Target, the toxin component of a Treponema toxin-antitoxin system (possibly a single domain of it): MMVVHGKFEWDSNKNEINIKKHGLSFDAILEVFNDPYFIEKIDIEHSTLKEERLIGIGSLNGFVIITIVYTERDRTRLISSRLATKKEEAFYYEQRKNFNC

Starting binder, a 125-residue nanobody: EVQLVESGGGLVQPGGSLRLSCAASGVTLRIYAAGWFRQAPGKGREFVATHRILSSIARTNYADSVKGRFTISRDNAGNSVYLQMNSLRAEDTAVYYCLFVLQDDPDSWKLYFYWGQGTQVTVSS

Folding the sequences together gives this model.
């Protein structure tokens, strides 16, 4: 069942899987997209010919770095989310320095 | 080589408006994001606004201190970025720097950062 939340949407079954697997509900991480240092790219590994997926890394509450897989339609559709790995977190902070000169 | 040219700064009274412009030339990679940062005397450079496009949906972010007063925009080609500043206050006085962030491939984490020279904005009676 599709849940709509402002500019975001998700399948409720995928949210339940994400909570079970990663301990994160999609509604709890939406502010990550408001992170001015959010970095994103095409997620080749999880893309198909019919659906281009994106992967992004951003901060929740200034301390927790979150990795999100999503696709863009009329709304941003969340697919999965987890805590960033240590490598991903290090990369995020390295890039953040470039925004501060 | 990438070159950024900022313009539109100046002296304005409190409550006034200014529009900053930044034009990029020599851009051969895709534009991942454009934005504005500012630096007041004796302070570090701080975030003001960004406009990011990776997919067809643009995302804008604003510092809390400028929300509702400042608006970032880009031209259709994306080689210029603008900052409309309304209801200016003394605390907005700073050198404003534009930033372009380029991405060599849409599936790459590698980003390239280019900063403008800065344009002075002074809000004073």
């Amino acid at each position: 069942m599709m849940v709509v939340h402002g500019k975001f949407e998700w399948d409720s079954n995928k949210n339940e899987i994400n909570i079970k697997k990663h301990g994160l509900s999609f509604d709890a991480i939406l502010e990550v997209f408001n992170d001015p240092y959010f970095i994103e790219k095409i997620d080749i590994e999880h893309s198909t010919l019919k659906e281009e997926r994106l992967i992004g890394i951003g901060s929740l509450n200034g301390f927790v770095i979150i990795t999100i897989v999503y696709t863009e339609r009329d709304r941003t559709r969340l697919i999965s989310s987890r805590l960033a790995t240590k490598k991903e977190e290090a990369f995020y902070y390295e890039q953040r320095k470039n925004f501060n000169c | 080589e990438v070159q950024l040219v900022e313009s539109g700064g100046g002296l304005v009274q409190p409550g006034g408006s200014l529009r900053l412009s930044c034009a990029a030339s020599g851009v051969t990679l895709r534009i991942y994001a454009a934005g504005w940062f500012r630096q007041a005397p004796g302070k570090g450079r701080e975030f003001v606004a960004t406009h990011r496009i990776l997919s067809s949906i643009a995302r804008t972010n604003y510092a809390d201190s400028v929300k509702g007063r400042f608006t970032i925009s880009r031209d259709n080609a994306g080689n210029s970025v603008y900052l409309q500043m309304n209801s200016l206050r003394a605390e907005d006085t700073a050198v404003y720097y534009c930033l372009f962030v380029l991405q060599d491939d849409p599936d790459s984490w590698k980003l390239y950062f280019y900063w403008g020279q800065g344009t002075q904005v002074t809000v004073s009676s």

The site centered on the target strand running from Ile39 to Ile42, with an adjoining loop and the C-terminal helix. Numbering here is sequential along each chain, not by an antibody scheme. The binder's Tyr32, in CDR1, hydrogen-bonded to the backbone of target Phe38 and Glu40, while CDR2 arginines paired with target Glu40 and Glu72. From CDR3, Pro106 made a backbone hydrogen bond with target Ile42, and Trp109 lay against a largely hydrophobic patch including target Ile39, Ile55, Ile57 and Phe91. Binder Phe37, Leu99, Phe113 and Trp115 gathered around target Phe99. All structures and outcomes below were computed, and no affinity was measured.

The first variant, Arg52Gln in CDR2, sent computed binding sharply down. The arginine had packed on target Phe38 and formed a salt bridge with Glu40. Glutamine is shorter and neutral, but the complex could not be modelled reliably, so its contacts were unknown.

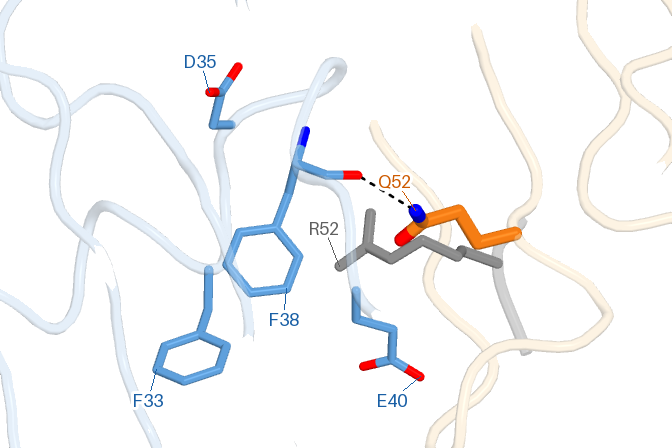
Arg52Gln near target Phe38 and Glu40, with the old side chain gray, the new one orange and target residues blue. Throughout, dashed lines are the polar contacts of just the one model drawn; some don't hold up in repeat predictions, and the text doesn't count them.

Arg52Leu was also far inferior to the starting design by the score. Leucine offers a hydrophobic surface but cannot pair with target Glu40. Again, no dependable binding arrangement emerged.

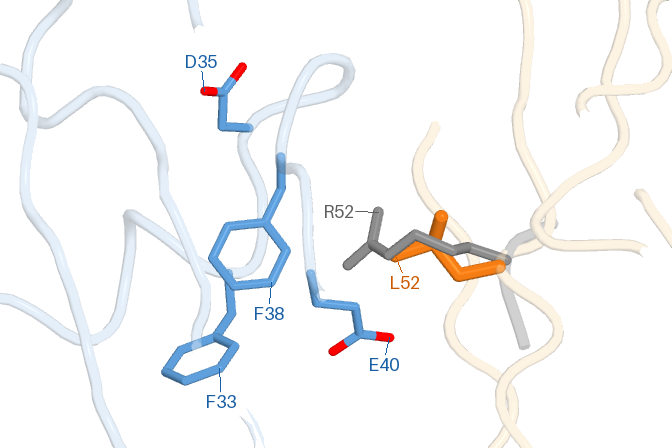
Arg52Leu beside target Phe33, Asp35, Phe38 and Glu40.

With Leu111Arg, in CDR3, computed binding went up. Leucine had only grazed target Ile39 and Gln95, whereas arginine packed on Ile39 and hydrogen-bonded to the Glu40 backbone. Its reach and polar tip probably let it use a strand edge that leucine could not. Binder Arg59 also gained a salt bridge with target Glu40. This variant became the working design.

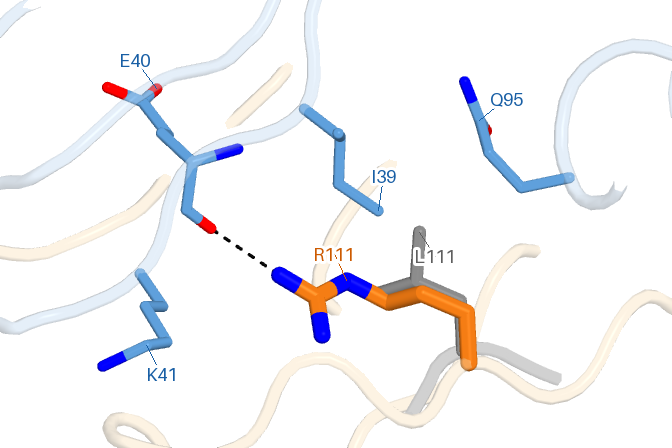
Leu111Arg with target Ile39, Glu40, Lys41 and Gln95.

Phe113Met, also in CDR3, was computed to be unfavorable. Methionine still lay against target Asn98 and Phe99, but binder Phe37 lost its packing on target Tyr37, and binder Trp115 lost a hydrogen bond to the Asn98 backbone. A flexible chain may have supported these framework neighbors less well than a ring.

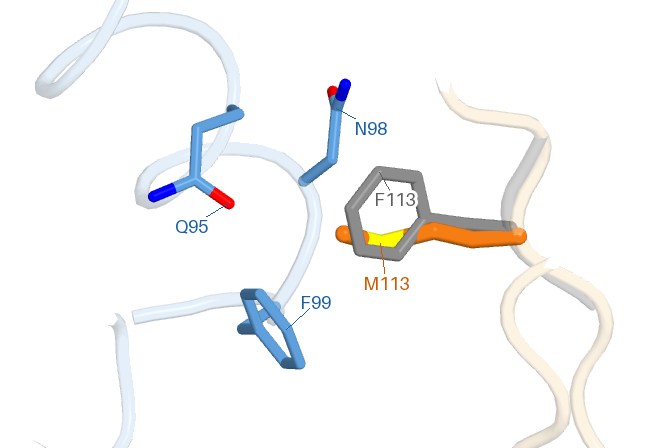
Phe113Met with target Gln95, Asn98 and Phe99.

Pro106Gly + Phe113Trp lowered computed binding steeply and left the binder's placement uncertain. Proline had packed on target Ile42 and bonded to its backbone, and phenylalanine had rested on Asn98 and Phe99. Glycine could have loosened CDR3, or tryptophan crowded the helix, but the effects could not be separated.

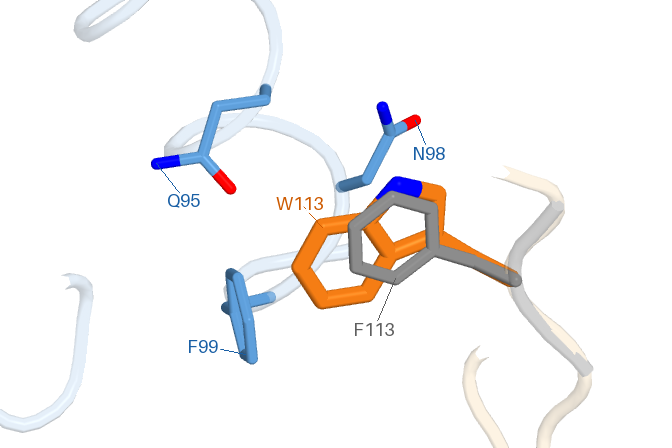
Phe113Trp near target Gln95, Asn98 and Phe99, with the variant laid onto the earlier design's pose.

Arg52Leu, now made in the design carrying Arg111, was computed to be strongly unfavorable. Here the arginine had packed on target Phe38 without a steady salt bridge, and leucine lay against Glu40 instead. Leaving the aromatic ring and placing a nonpolar group by an acid may both have been costly.

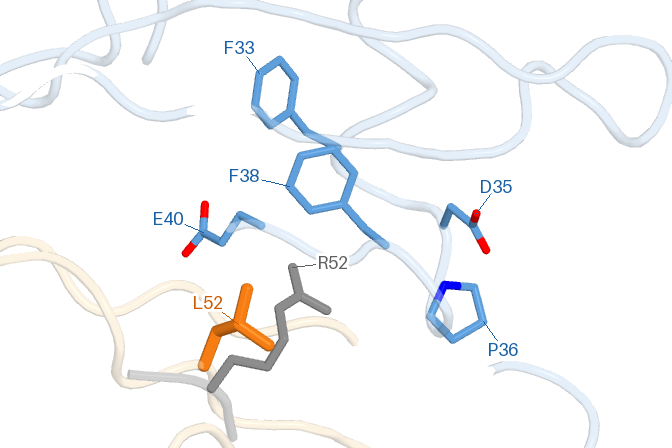
Arg52Leu with target Phe33, Asp35, Pro36, Phe38 and Glu40.

Phe113Tyr was far superior by the score. The ring kept its packing on target Asn98 and Phe99, and the added hydroxyl hydrogen-bonded to Gln95. Gaining a polar partner without giving up the existing fit was the likely reason. The working design now carried Arg111 and Tyr113.

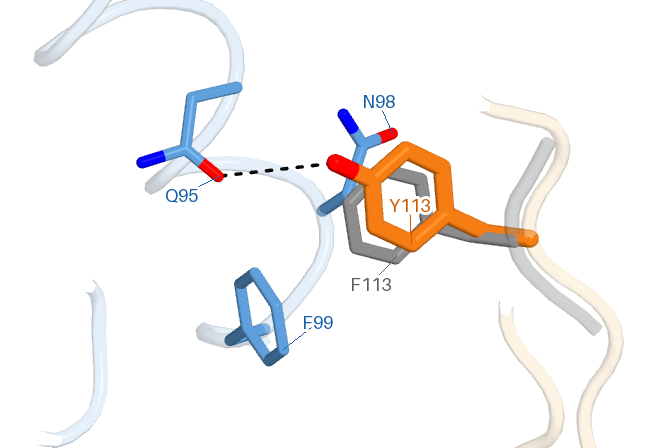
Phe113Tyr alongside target Gln95, Asn98 and Phe99.

Computed binding went down with Asp107Tyr in CDR3. Both residues packed on target Ile42 and Ile44, but the hydrogen bond from the binder's backbone to target Lys41 disappeared. The larger ring found no new partner and may have shifted the loop.

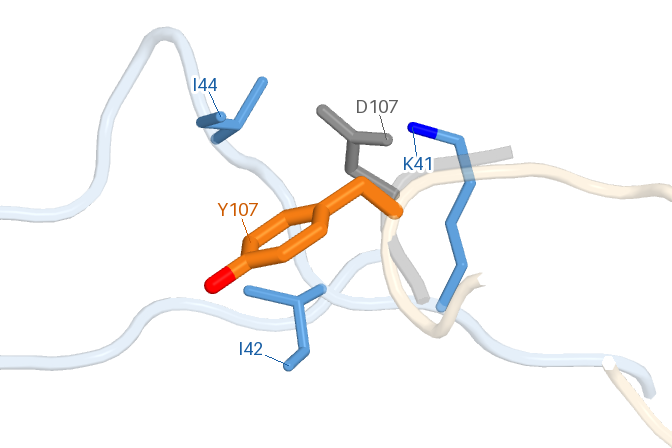
Asp107Tyr with target Lys41, Ile42 and Ile44.

Tyr113His proved far inferior to the working design by the score. Histidine kept the contacts with target Asn98 and Phe99 but lost the bond to Gln95. Its smaller ring presumably fell short of the glutamine, supporting a role for the tyrosine hydroxyl.

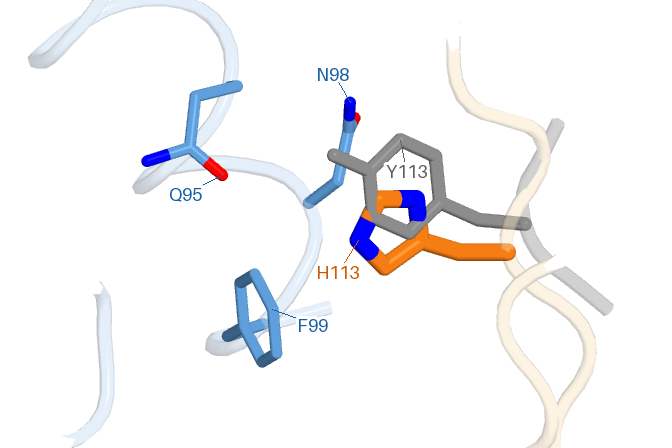
Tyr113His with target Gln95, Asn98 and Phe99.

Arg52Asn was computed to be unfavorable. In this working design, arginine both packed on target Phe38 and paired with Glu40. The short, neutral asparagine only brushed Phe38 and made no salt bridge.

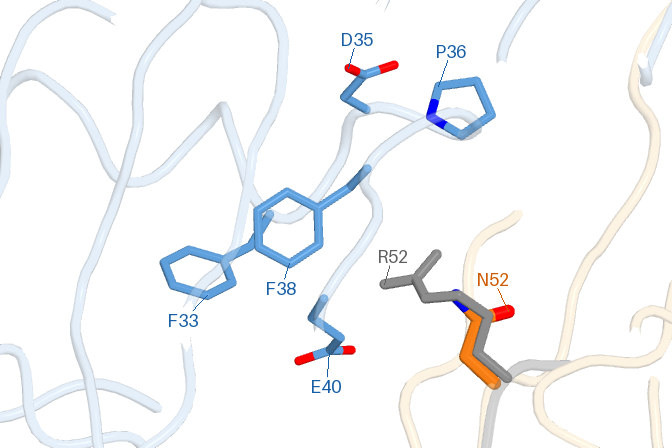
Arg52Asn near target Phe33, Asp35, Pro36, Phe38 and Glu40.

Leu54Trp, in CDR2, reduced computed binding. The leucine had fitted against target Glu40, Lys41 and the target's own Leu54. Tryptophan exchanged Lys41 for Ile42, and binder Arg52 gained a hydrogen bond to the target Phe33 backbone. The extra bulk may have displaced CDR2, though the contacts showed no obvious penalty.

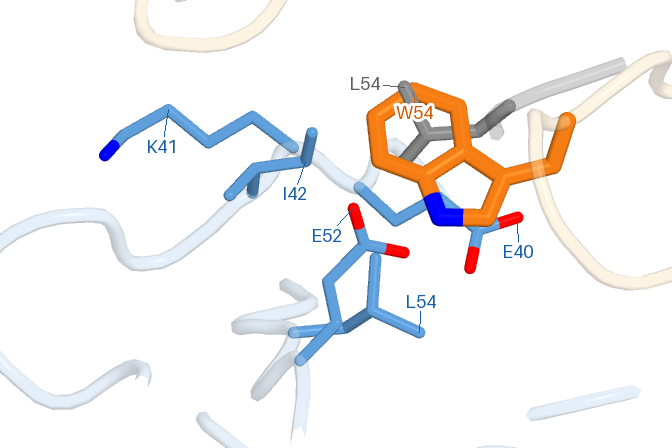
Leu54Trp among target Glu40, Lys41, Ile42, Glu52 and Leu54.

For Tyr32His + Leu54Ile, computed binding fell a long way. Histidine still packed on target Glu40 but lacked tyrosine's hydrogen bond to that residue's backbone. Isoleucine retained target Glu40 and Leu54 but lost Lys41. A new bond from binder Asn61 to the target Phe33 backbone did not compensate, and neither substitution could be blamed alone.

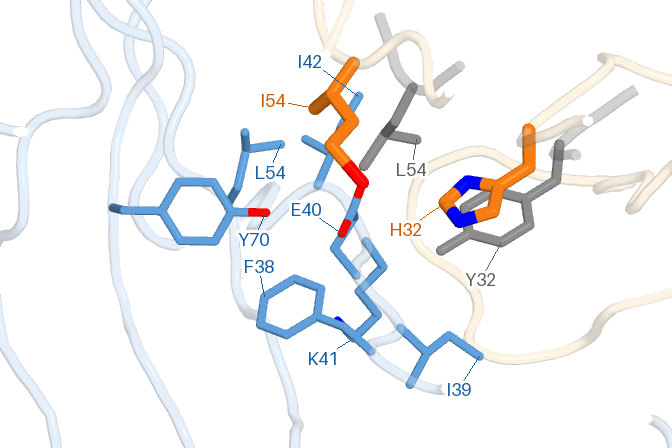
Tyr32His + Leu54Ile with target Phe38, Glu40, Lys41 and Leu54.

Arg52Lys was computed to be highly unfavorable. Lysine kept the positive charge, yet it hydrogen-bonded to the target Phe38 backbone in place of packing on that residue and pairing with Glu40. Together with the other replacements here, this suggested that the position needed arginine's reach and flat guanidinium group, beyond its charge.

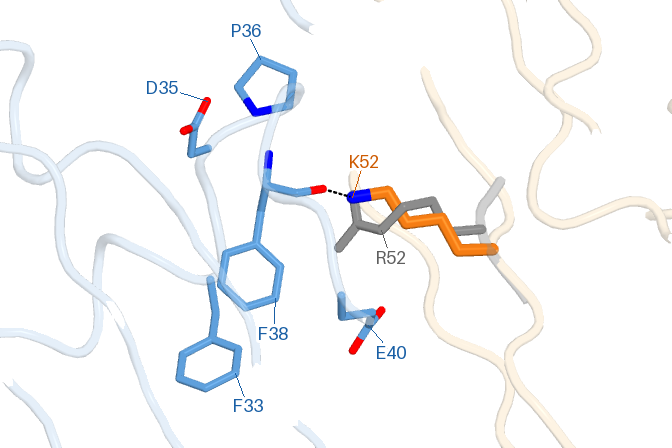
Arg52Lys beside target Phe33, Asp35, Pro36, Phe38 and Glu40.

Arg59Leu, in CDR2, was inferior by the score. Arginine had packed on target Phe33 and formed a salt bridge with Glu72, whereas leucine made only glancing contact with Phe33 and Glu40. Binder Ile57 also came away from Glu72, so the ion pair may have helped seat this side of the loop.

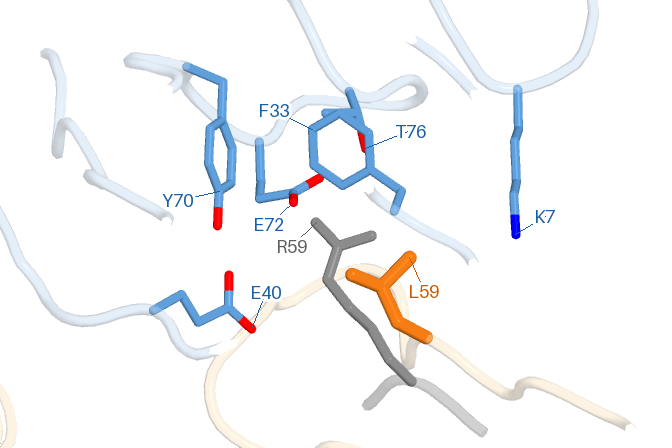
Arg59Leu near target Phe33, Glu40, Glu72 and Thr76.

Leu54Asp drove computed binding down substantially. The packing on target Glu40, Lys41 and Leu54 vanished, and aspartate held no lasting contact. It probably suffered both from having less nonpolar surface and from bringing a negative charge close to Glu40.

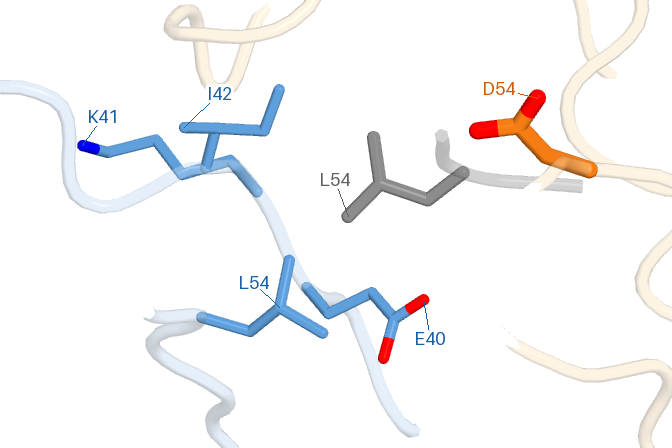
Leu54Asp with target Glu40, Lys41, Ile42 and Leu54.

Ala33Leu + Asp104Glu was computed to be favorable. In CDR1, alanine had made no steady contact, and leucine just reached target Phe99. Position 104, in CDR3, had no steady contact with either side chain. So little changed at the interface that the gain remained unexplained and could not be assigned to either substitution. Both entered the working design.

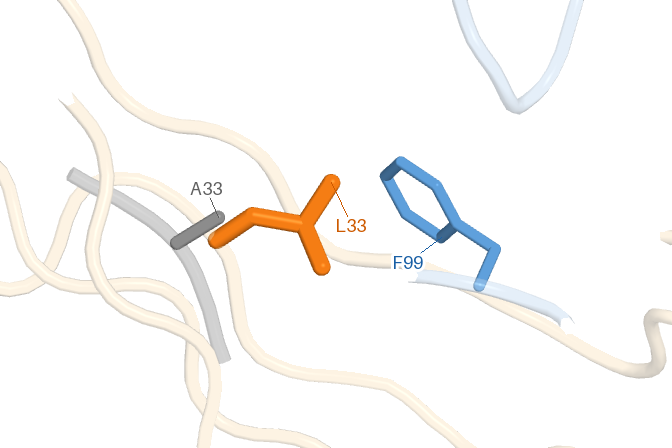
Ala33Leu near target Phe99.

Ser55Asp + Arg59Pro, both in CDR2, brought computed binding down. Serine had hydrogen-bonded to target Glu52, while aspartate merely skimmed target Leu54 and Glu72. Proline gave up arginine's salt bridge with Glu72 and hydrogen bond to Thr76, keeping a faint contact with Phe33. Binder Arg52 gained a bond to the target Phe33 backbone, but the loop had become more negative beside an acidic surface. Either substitution could have contributed.

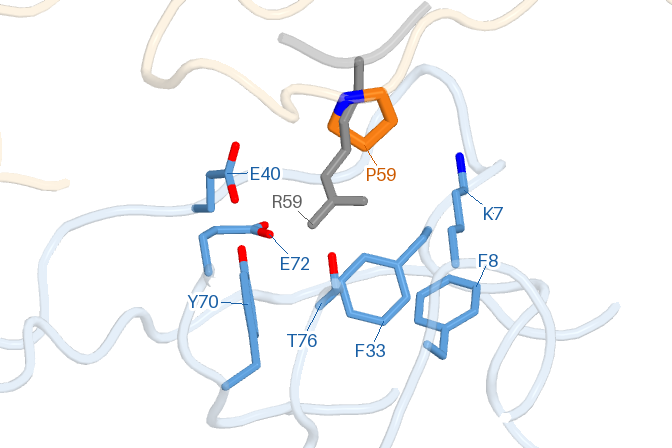
Arg59Pro with target Phe33, Glu40, Glu72 and Thr76.

The best design overall carried Ala33Leu + Asp104Glu + Leu111Arg + Phe113Tyr. It was far superior to the start by the score, and its interface was predicted with confidence.

Final sequence: EVQLVESGGGLVQPGGSLRLSCAASGVTLRIYLAGWFRQAPGKGREFVATHRILSSIARTNYADSVKGRFTISRDNAGNSVYLQMNSLRAEDTAVYYCLFVLQEDPDSWKRYYYWGQGTQVTVSS

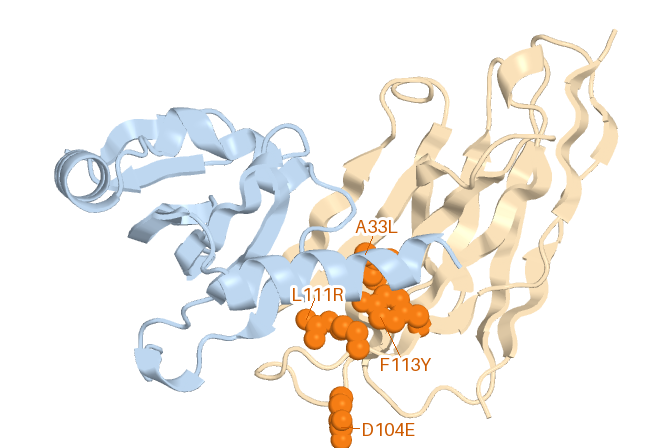
The whole final complex, with the target pale blue, the binder pale orange and side chains that differ from the start as orange spheres.

Against this target, the predictions favored a binder that combined packing with well-placed hydrogen bonds. At the C-terminal helix they favored tyrosine at binder position 113, covering target Asn98 and Phe99 while reaching Gln95. Along the central strand they favored arginine at 111, bonded to the target Glu40 backbone. In CDR2 they favored arginines at 52 and 59, facing target Glu40 and Glu72, and a medium-sized hydrophobic leucine at 54. Binder Tyr32 and Pro106 also bonded to the target's backbone, but were changed only in pairs. Trp109 and the framework aromatics Phe37, Phe47 and Trp115 supplied packing and were never varied. Leu33 and Glu104 were favored together, for unclear reasons.

The predictions argued against removing either CDR2 arginine, even for lysine at 52, against an acid or a bulky ring at 54, against tyrosine in place of Asp107, and against side chains at 113 that could not bond to target Gln95.